# Shaping a minibinder for an ArsR family regulator

The target is an ArsR family transcriptional regulator from Actinomycetes.

Target sequence: MRNHSEAVFDALGDPTRRRIVERLRGGPVPVGELAADLPVGRPAVSKHLKVLEGAGLVEHRSVGTRNLYALAPSGFTALQQWLVAHWDGALDAFATHVAAREEQGSGTSTDPPPGRGGRDA

Starting binder, the first baseline: SRSRAVAEALRELKELIREMLEDAPAGDPERLKFLRMAVRRYFRRLRRAVEDEDEELRKKLRNLFIRNLYRLDIFIRFGFIFEGRERERERRRR

Predicted starting complex, target first:
């Protein structure tokens, strides 16, 4: 399974997909109605919806003979939780990297290290 | 030390991001503006702390902030669109 967290932000990087999400704010909509409101054809809208659905931002269900697309109920929580966790992980990794460089330069051997030349803050 | 200064700044930034994202819905332009300015201030502080390091570390710091500022901007711009549906569903589950 692809990293759903990254897929969420990649899916919202496209302007047409952002317009689709904004349009779905008003409730479930069939593909034909979405396509009528956008400057792209129905096949392109369907492809965008598959990307959004694969990212967990959109879902669909059958009502009679139509498939209605709507915002997925869990989309906000997934975005929020991923963003907080990603910042925590990325910032921690950077802090660890800086600490490792400093420790390697100052304290693991009595021999002078080769010129890792940072100065203390 | 440098690593201590970096860790402290990052801890402060993590707390700010958590508070700003968890305590209020995204989508308030003034809150978004404030958050972005604060993140840039922490980036400047961190850049100064690693100023004497090699280009690889400085580039790693820059990429960290550019990539995550982009993601933050996306969340703030569009996160509120999903908020109503998610909160309603969670209330029903509880």
């Amino acid at each position: 399974m692809r990293n759903h967290s990254e897929a969420v932000f990649d899916a919202l990087g496209d302007p047409t997909r952002r317009r689709i999400v904004e349009r779905l704010r008003g409730g479930p909509v069939p593909v034909g109605e979405l396509a009528a409101d956008l400057p792209v054809g129905r096949p392109a809208v369907s492809k965008h919806l598959k990307v959004l659905e694969g990212a967990g931002l959109v879902e669909h269900r059958s009502v009679g003979t139509r498939n209605l697309y709507a915002l997925a109920p869990s989309g906000f929580t997934a975005l929020q939780q991923w963003l907080v966790a990603h910042w925590d992980g990325a910032l921690d990794a950077f802090a660890t990297h800086v600490a490792a460089r400093e420790e390697q330069g100052s304290g693991t051997s009595t021999d002078p290290p080769p010129g890792r030349g940072g100065r203390d803050a | 030390s440098r690593s201590r200064a970096v860790a402290e700044a990052l801890r402060e930034l993590k707390e700010l991001i958590r508070e700003m994202l968890e305590d209020a819905p995204a989508g308030d332009p003034e809150r978004l503006k404030f958050l972005r300015m604060a993140v840039r201030r922490y980036f400047r502080r961190l850049r100064r702390a690693v100023e004497d390091e090699d280009e690889e570390l400085r580039k790693k710091l820059r990429n960290l902030f550019i990539r995550n500022l982009y993601r933050l901007d996306i969340f703030i711009r569009f996160g509120f669109i999903f908020e109503g549906r998610e909160r309603e569903r969670e209330r029903r589950r509880r």

Every structure here is computed, and each verdict on binding is a prediction from a modelled interface, not a measurement.

## The target's charged side chains

Candidate 1: How do R2E, K14I and F78Q affect binding?

Result: Predicted binding suffers badly, and the complex cannot be modelled reliably. In the baseline, the binder's K14, in helix 1, forms a salt bridge with the target's D92, which isoleucine cannot do. F78Q removes a ring lying against the target's R18 and E22, while R2E puts an acid near its E102. Any of these could contribute.

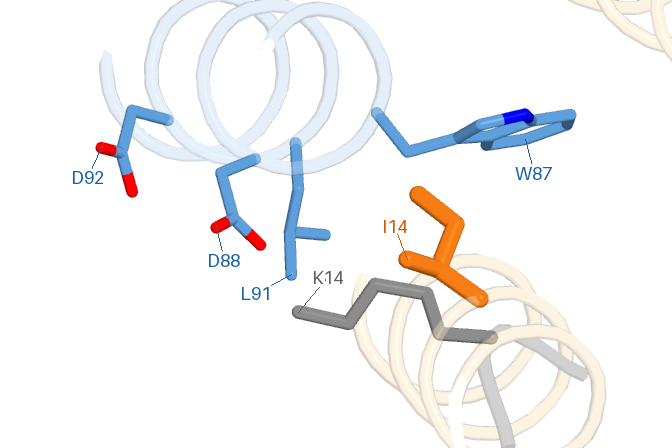
K14I near the target's D88, L91 and D92, with the old side chain gray, the new one orange and target residues blue. In every panel, a dashed line is a polar contact in that particular model; the text goes by what most predictions agree on, which may be fewer bonds.

Candidate 2: I'm tempted to drop the combination E51P, N68L, R71Q and E83F. Would I miss a better binder?

Result: Yes, it is predicted to bind better and becomes the baseline. In binder helix 3, L68 gives up a hydrogen bond to the target's H86 but offers W87 a nonpolar neighbour. Q71 loses arginine's salt bridge to the target's E6 and hydrogen-bonds to W87 instead. Better accommodation of that tryptophan may explain the gain, since the binder's F83 only grazes the target and P51 has no lasting contact.

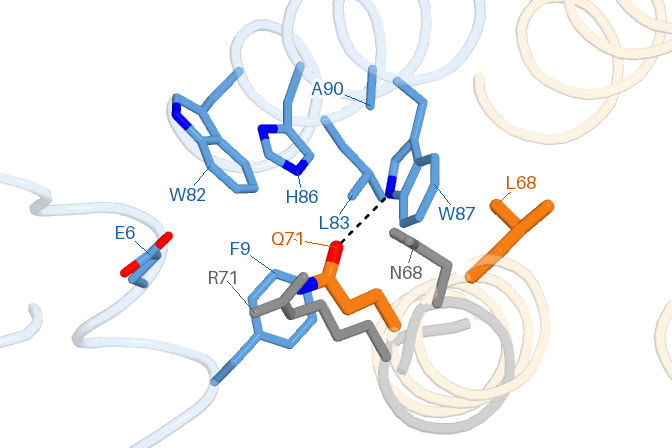
R71Q and N68L beside the target's F9, H86 and W87.

Candidate 3: Is binding impaired by L13A, D54V and I81T?

Result: Yes, severely in the prediction, with no trustworthy placement of the binder. Alanine shortens the side chain touching the target's L91, valine cannot preserve the loop's salt bridge to its R101, and threonine offers less nonpolar surface to its R25 and L71. The damage may be cumulative.

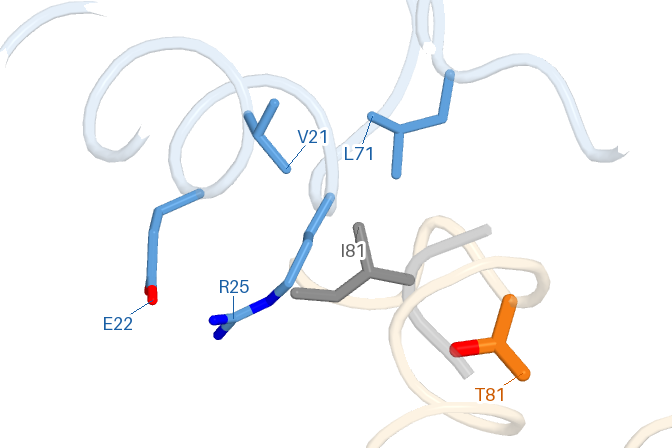
I81T near the target's R25 and L71.

## Hydrophobic patches along the target's helices

Candidate 4: What is the effect of L21N, L61I, L68V and F75H?

Result: Predicted binding falls sharply, and no dependable complex emerges. The binder's L21 and F75 both rested against the target's L83, so two polar replacements probably suit that patch poorly. The other mutations introduce β-branched residues, generally less comfortable in helices, opposite the target's F94 and W87.

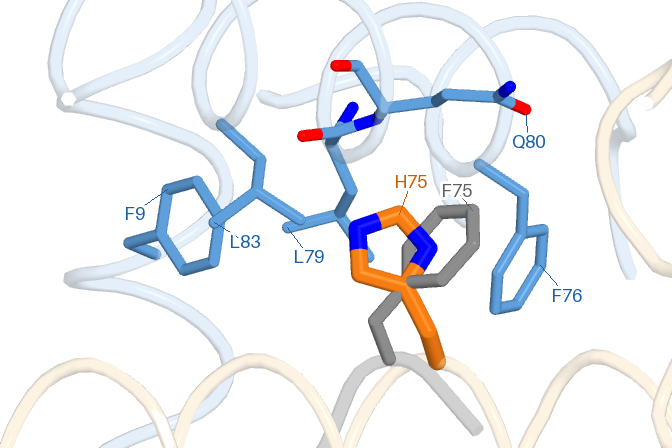
F75H near the target's F76, L79, Q80 and L83.

Candidate 5: Would skipping K60M, R67Y and F75H mean missing a better binder?

Result: No, predicted binding declines steeply. The binder's M60 adds contact with the target's F94, but Y67 only brushes W87, and H75 no longer reaches L79. Two setbacks involving F75H suggest that this site prefers a larger, less polar ring, although neither isolates the mutation.

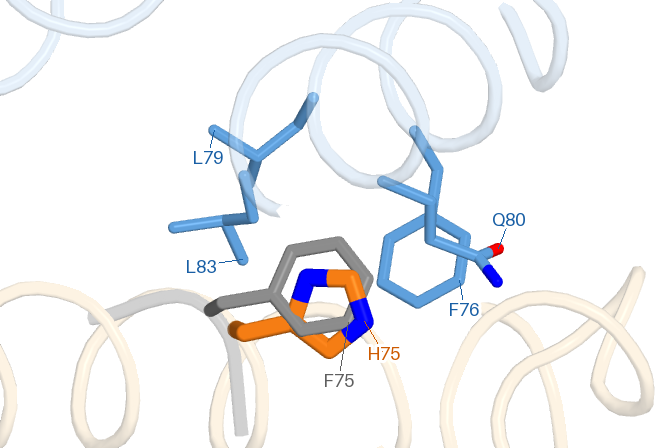
F75H among the target's F76, L79, Q80 and L83.

Candidate 6: Do S3D, L10Y, K14R and F83H impair binding?

Result: Yes, the predicted loss is large and the binder's position uncertain. S3D places an acid where serine hydrogen-bonded to the target's E102, inviting repulsion. Tyrosine may be too bulky for the space leucine filled among the target's L91, F94 and A95. K14R preserves charge and F83H alters a marginal contact, making them less obvious suspects.

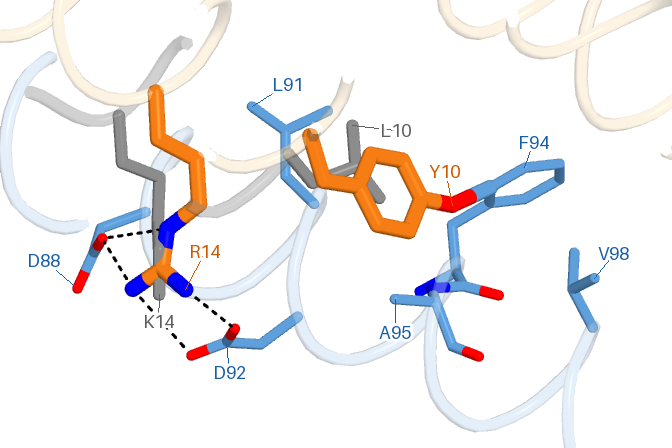
L10Y and K14R near the target's D88, L91, D92 and F94.

Candidate 7: How would you characterise the effect of R18H, L21K and I81F?

Result: Unfavourable, as predicted binding weakens. The binder's H18 gains a hydrogen bond to the target's D88, and F81 exchanges the target's L71 for V21. Lysine at binder position 21 loses both contact with the target's L83 and a backbone hydrogen bond to Q80, perhaps because a charge fits this patch poorly.

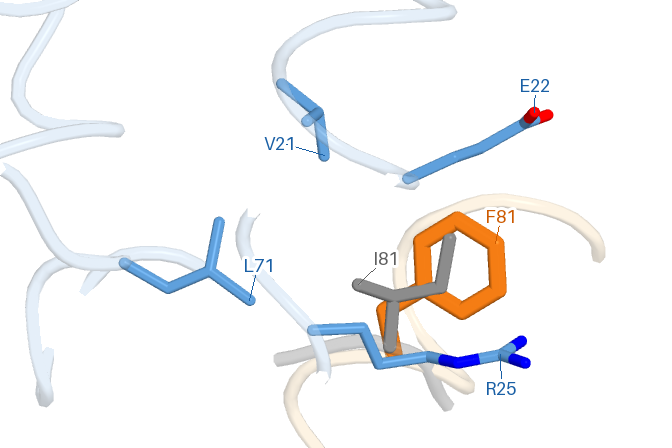
I81F beside the target's V21, R25 and L71.

Candidate 8: I'm inclined to leave out L21V with P25T. Would I lose a better binder?

Result: Yes, predicted binding improves, so both enter the baseline. The binder's V21 keeps leucine's contacts with the target's L83 and V84 and its backbone hydrogen bond to Q80, while also nestling against Q80. A compact hydrophobe seems to suit the site. The binder's T25 has no stable target contact, but replacing proline could help the end of helix 1.

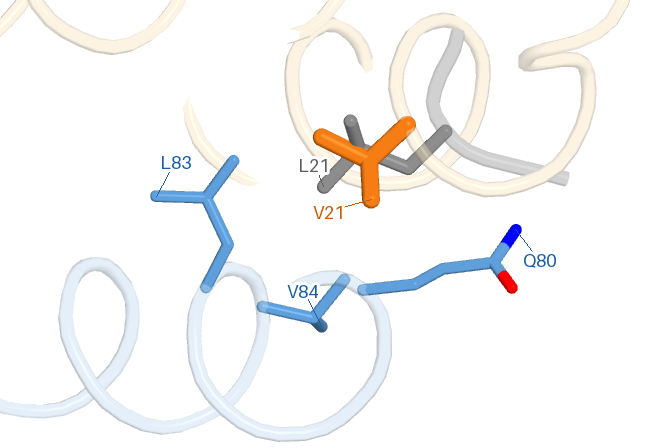
L21V against the target's Q80, L83 and V84.

Candidate 9: Is binding hurt by I17L, L68I, Q71E and F82W?

Result: Yes, greatly, according to the model. The binder's L17 still touches the target's W87, I68 adds L91, and E71 adds a hydrogen bond to H86. However, the bulkier W82 loses the target's L57 and A72, and binder residues L64 and R67 lose W87. Crowding or a partly buried charge might outweigh the new contacts.

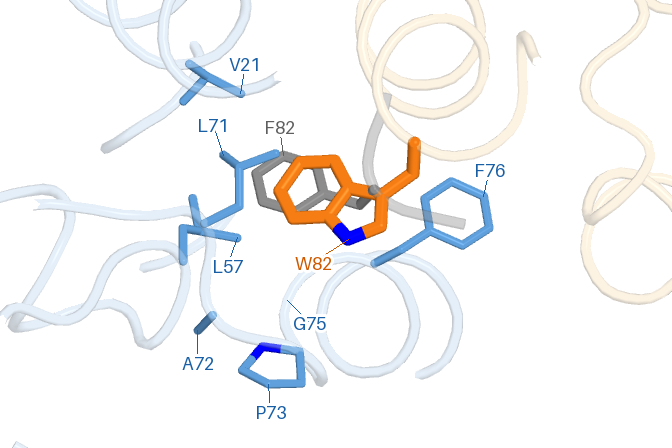
F82W near the target's V21, L57, L71 and F76.

## Helix 3 opposite the target's H97 and R18

Candidate 10: What do K60R, L61Q and R77F do to binding?

Result: Predicted binding suffers. The binder's R60 adds contact with the target's F94, and F77 replaces a positive charge near the target's R18 with a ring touching R18 and L12. Both look reasonable, but Q61 puts a polar amide against F94, and the binder's F78 and F82 lose some partners. Either effect could explain the decline.

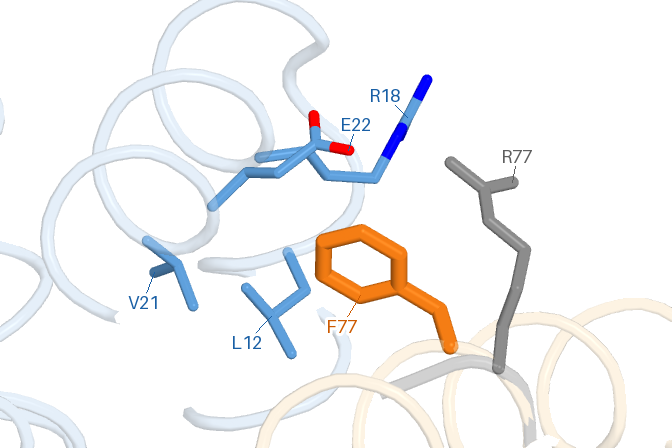
R77F near the target's L12, R18, V21 and E22.

Candidate 11: If I drop K60R with N63R, am I missing a better binder?

Result: No, it is expected to bind about the same, and the baseline stands. The binder's R60 again touches the target's F94 and H97, while R63 finds no regular partner. This makes K60R an unlikely cause of the previous decline.

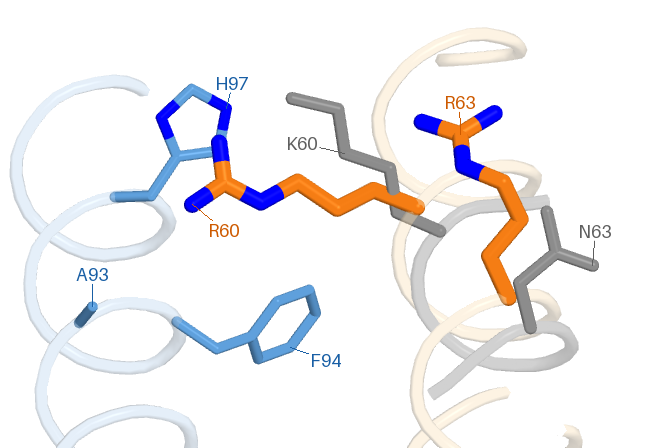
K60R and N63R near the target's A93, F94 and H97.

Candidate 12: Is binding impaired by R2A, N63R and F78L?

Result: Not at all; predicted binding is enhanced, and all three carry forward. The binder's A2 makes a backbone hydrogen bond to the target's E102. L78 retains the target's L12 and F76 while releasing R18, and the binder's R77 no longer sits close to that like charge. R63 still has no partner, so the other two mutations are likelier contributors.

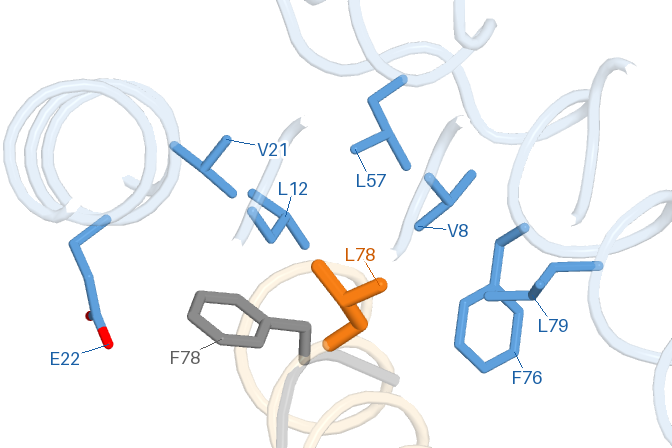
F78L beside the target's L12 and F76.

Candidate 13: What effect do K14S, L78D and F80Y have?

Result: Predicted binding is much weaker. The binder's S14 offers one hydrogen bond where lysine formed salt bridges with the target's D88 and D92. D78 scarcely reaches the target's L12 and loses F76, consistent with an acid avoiding a greasy site. Y80 keeps contact with the target's R25 and seems less disruptive.

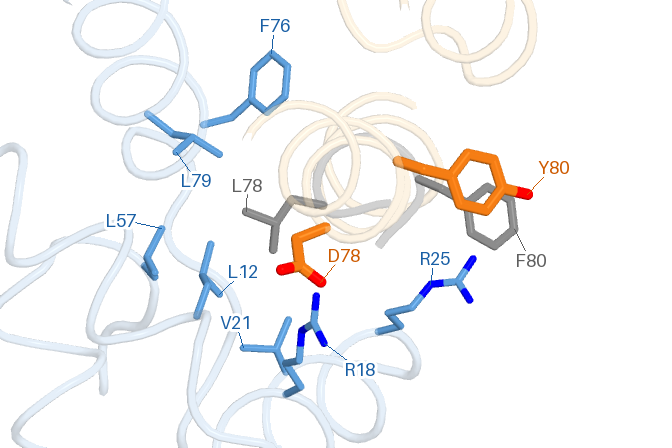
L78D and F80Y near the target's L12, R25 and F76.

## Around the target's V84 and W87

Candidate 14: Would setting aside E22V with Q71F cost me a better binder?

Result: No, predicted binding drops markedly. The binder's F71 touches the target's W87 but cannot hydrogen-bond to it, and loses F9. Its neighbour Y70 also loses a hydrogen bond to the target's F9 backbone. Since the binder's V22 remains peripheral, the rigid ring is the likelier problem.

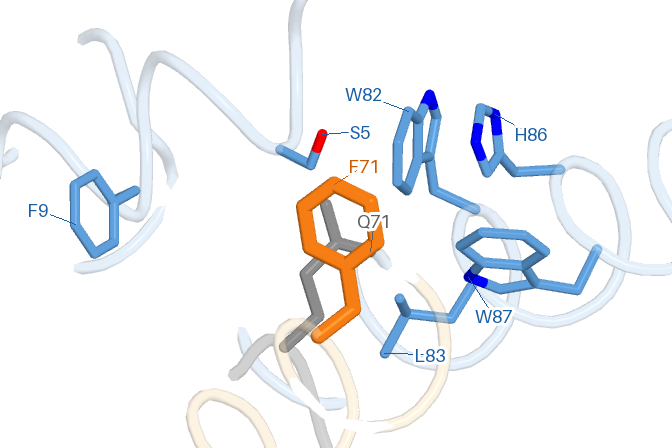
Q71F among the target's F9, W82 and W87.

Candidate 15: Do E22M and R67V weaken binding?

Result: No, predicted binding is preserved, and the baseline stays. The binder's M22 settles against the target's Q80 and V84, which glutamate only skimmed, while V67 maintains contact with W87. These positions appear tolerant, unless a gain and a loss cancel.

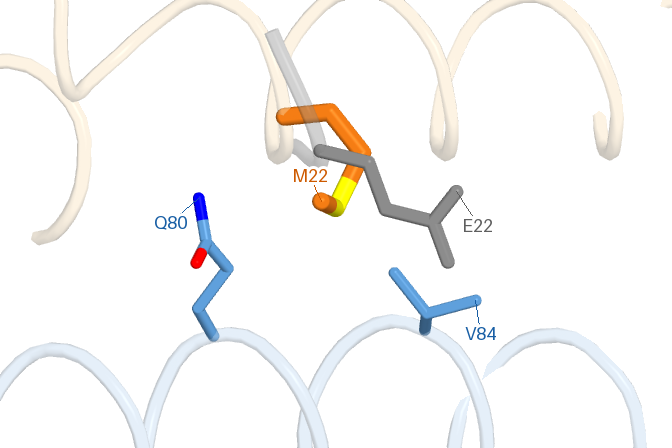
E22M beside the target's Q80 and V84.

Candidate 16: How does binding respond to I17L, R18H, Y70S and R85V?

Result: It is predicted to suffer heavily. The binder's L17 keeps the target's W87, and H18 hydrogen-bonds to D88, but the binder's K14 loses its salt bridge there. S70 no longer engages the target's F9, and V85 cannot reproduce arginine's hydrogen bond to the target's R25 backbone. These losses plausibly dominate.

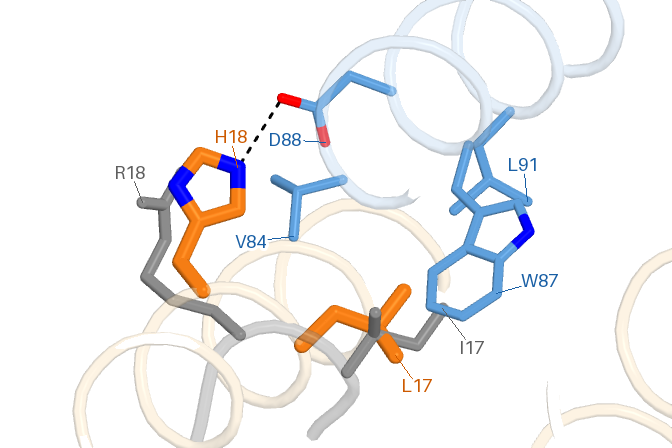
R18H and I17L near the target's V84, W87 and D88.

## Helix 3 along the target's L12 and R25

Candidate 17: Suppose I drop L10E, Y70P and L78F. Do I miss a better binder?

Result: No, predicted binding is far poorer, and the binder shifts. Its E10 leaves the target's F94 and A95 and approaches the like-charged D92. P70 loses the target's F9 and probably distorts helix 3. Restoring F78 trades the target's F76 for R18 and V21, though earlier baselines accommodated that ring.

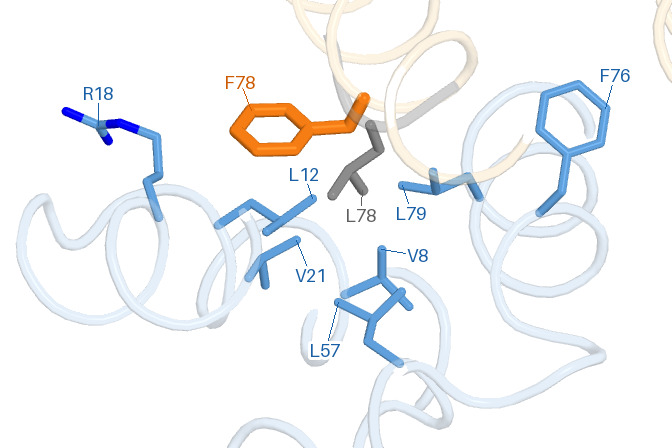
L78F near the target's L12, R18, V21 and F76.

Candidate 18: Is binding impaired by L57I, F75Y and F80L?

Result: No, it is predicted to hold steady, so the baseline is unchanged. The binder's I57 retains the target's F94, V98 and R101. Y75 keeps all of phenylalanine's partners and adds a hydrogen bond to the target's Q80, while L80 largely lets go of R25. Tyrosine appears acceptable at position 75, probably because it preserves the six-membered ring.

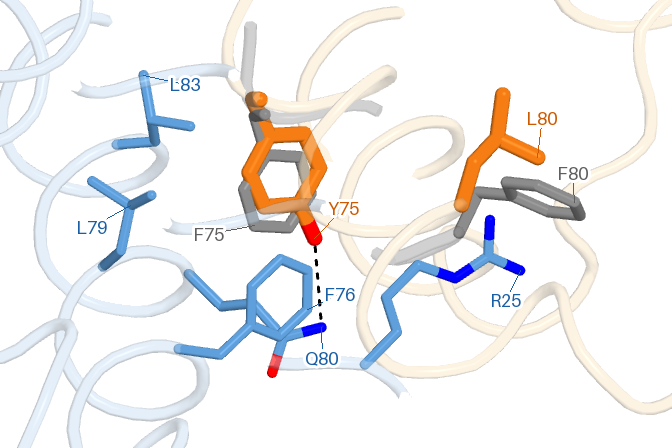
F75Y and F80L near the target's R25, F76 and Q80.

Candidate 19: What is the effect of E22L, K60R, R77F and F80Y?

Result: Favourable; predicted binding improves and all four are kept. The binder's F77 spans the target's L12, R18, V21 and E22, where arginine had no consistent contact. Y80 adds a hydrogen bond to the target's R25, L22 meets V84, and R60 stays against F94 and H97 but loses lysine's hydrogen bond. R77F and F80Y both appeared in weaker candidates, so their value may depend on accompanying mutations.

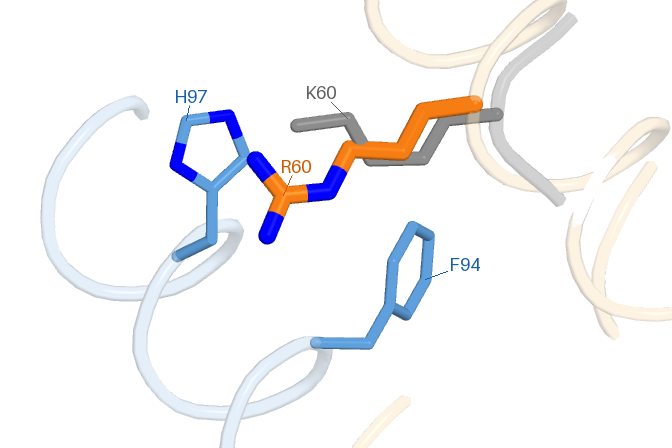
K60R beside the target's F94 and H97.

## What this target wants

Candidate 19 is the best overall, predicted to bind far better than the starting design, with a confidently modelled interface.

Final binder: SASRAVAEALRELKELIREMVLDATAGDPERLKFLRMAVRRYFRRLRRAVPDEDEELRKRLRRLFIRLLYQLDIFIFLGYIFFGRERERERRRR

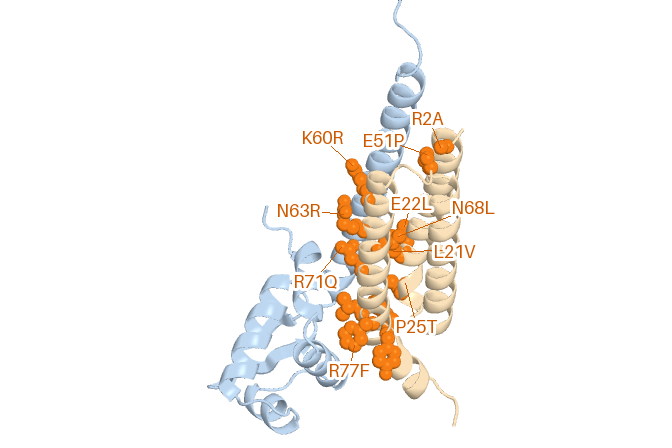
The final complex, with the target pale blue, the binder pale orange and side chains that differ from the start as orange spheres.

Although mutations were always tried in groups, the predictions favor a long hydrophobic face. Aliphatic residues at binder positions 6, 10, 13, 17, 57, 61, 64 and 68 cover the target's W87, L91, F94 and V98, while a compact valine at 21 meets L83 and V84. Further along, they favor phenylalanine or tyrosine at binder position 75, leucine at 78, isoleucine at 81, phenylalanine at 77 and 82, and tyrosine at 70 and 80.

The favored polar contacts pair the binder's K14 with the target's D88 and D92, D54 with R101, S3 with E102, and Q71 with W87. The predictions argue against acids near the target's acidic residues, polar side chains at binder positions 10, 21, 61 and 78, histidine at 75, a bulky ring at 71, and proline in the middle of helix 3.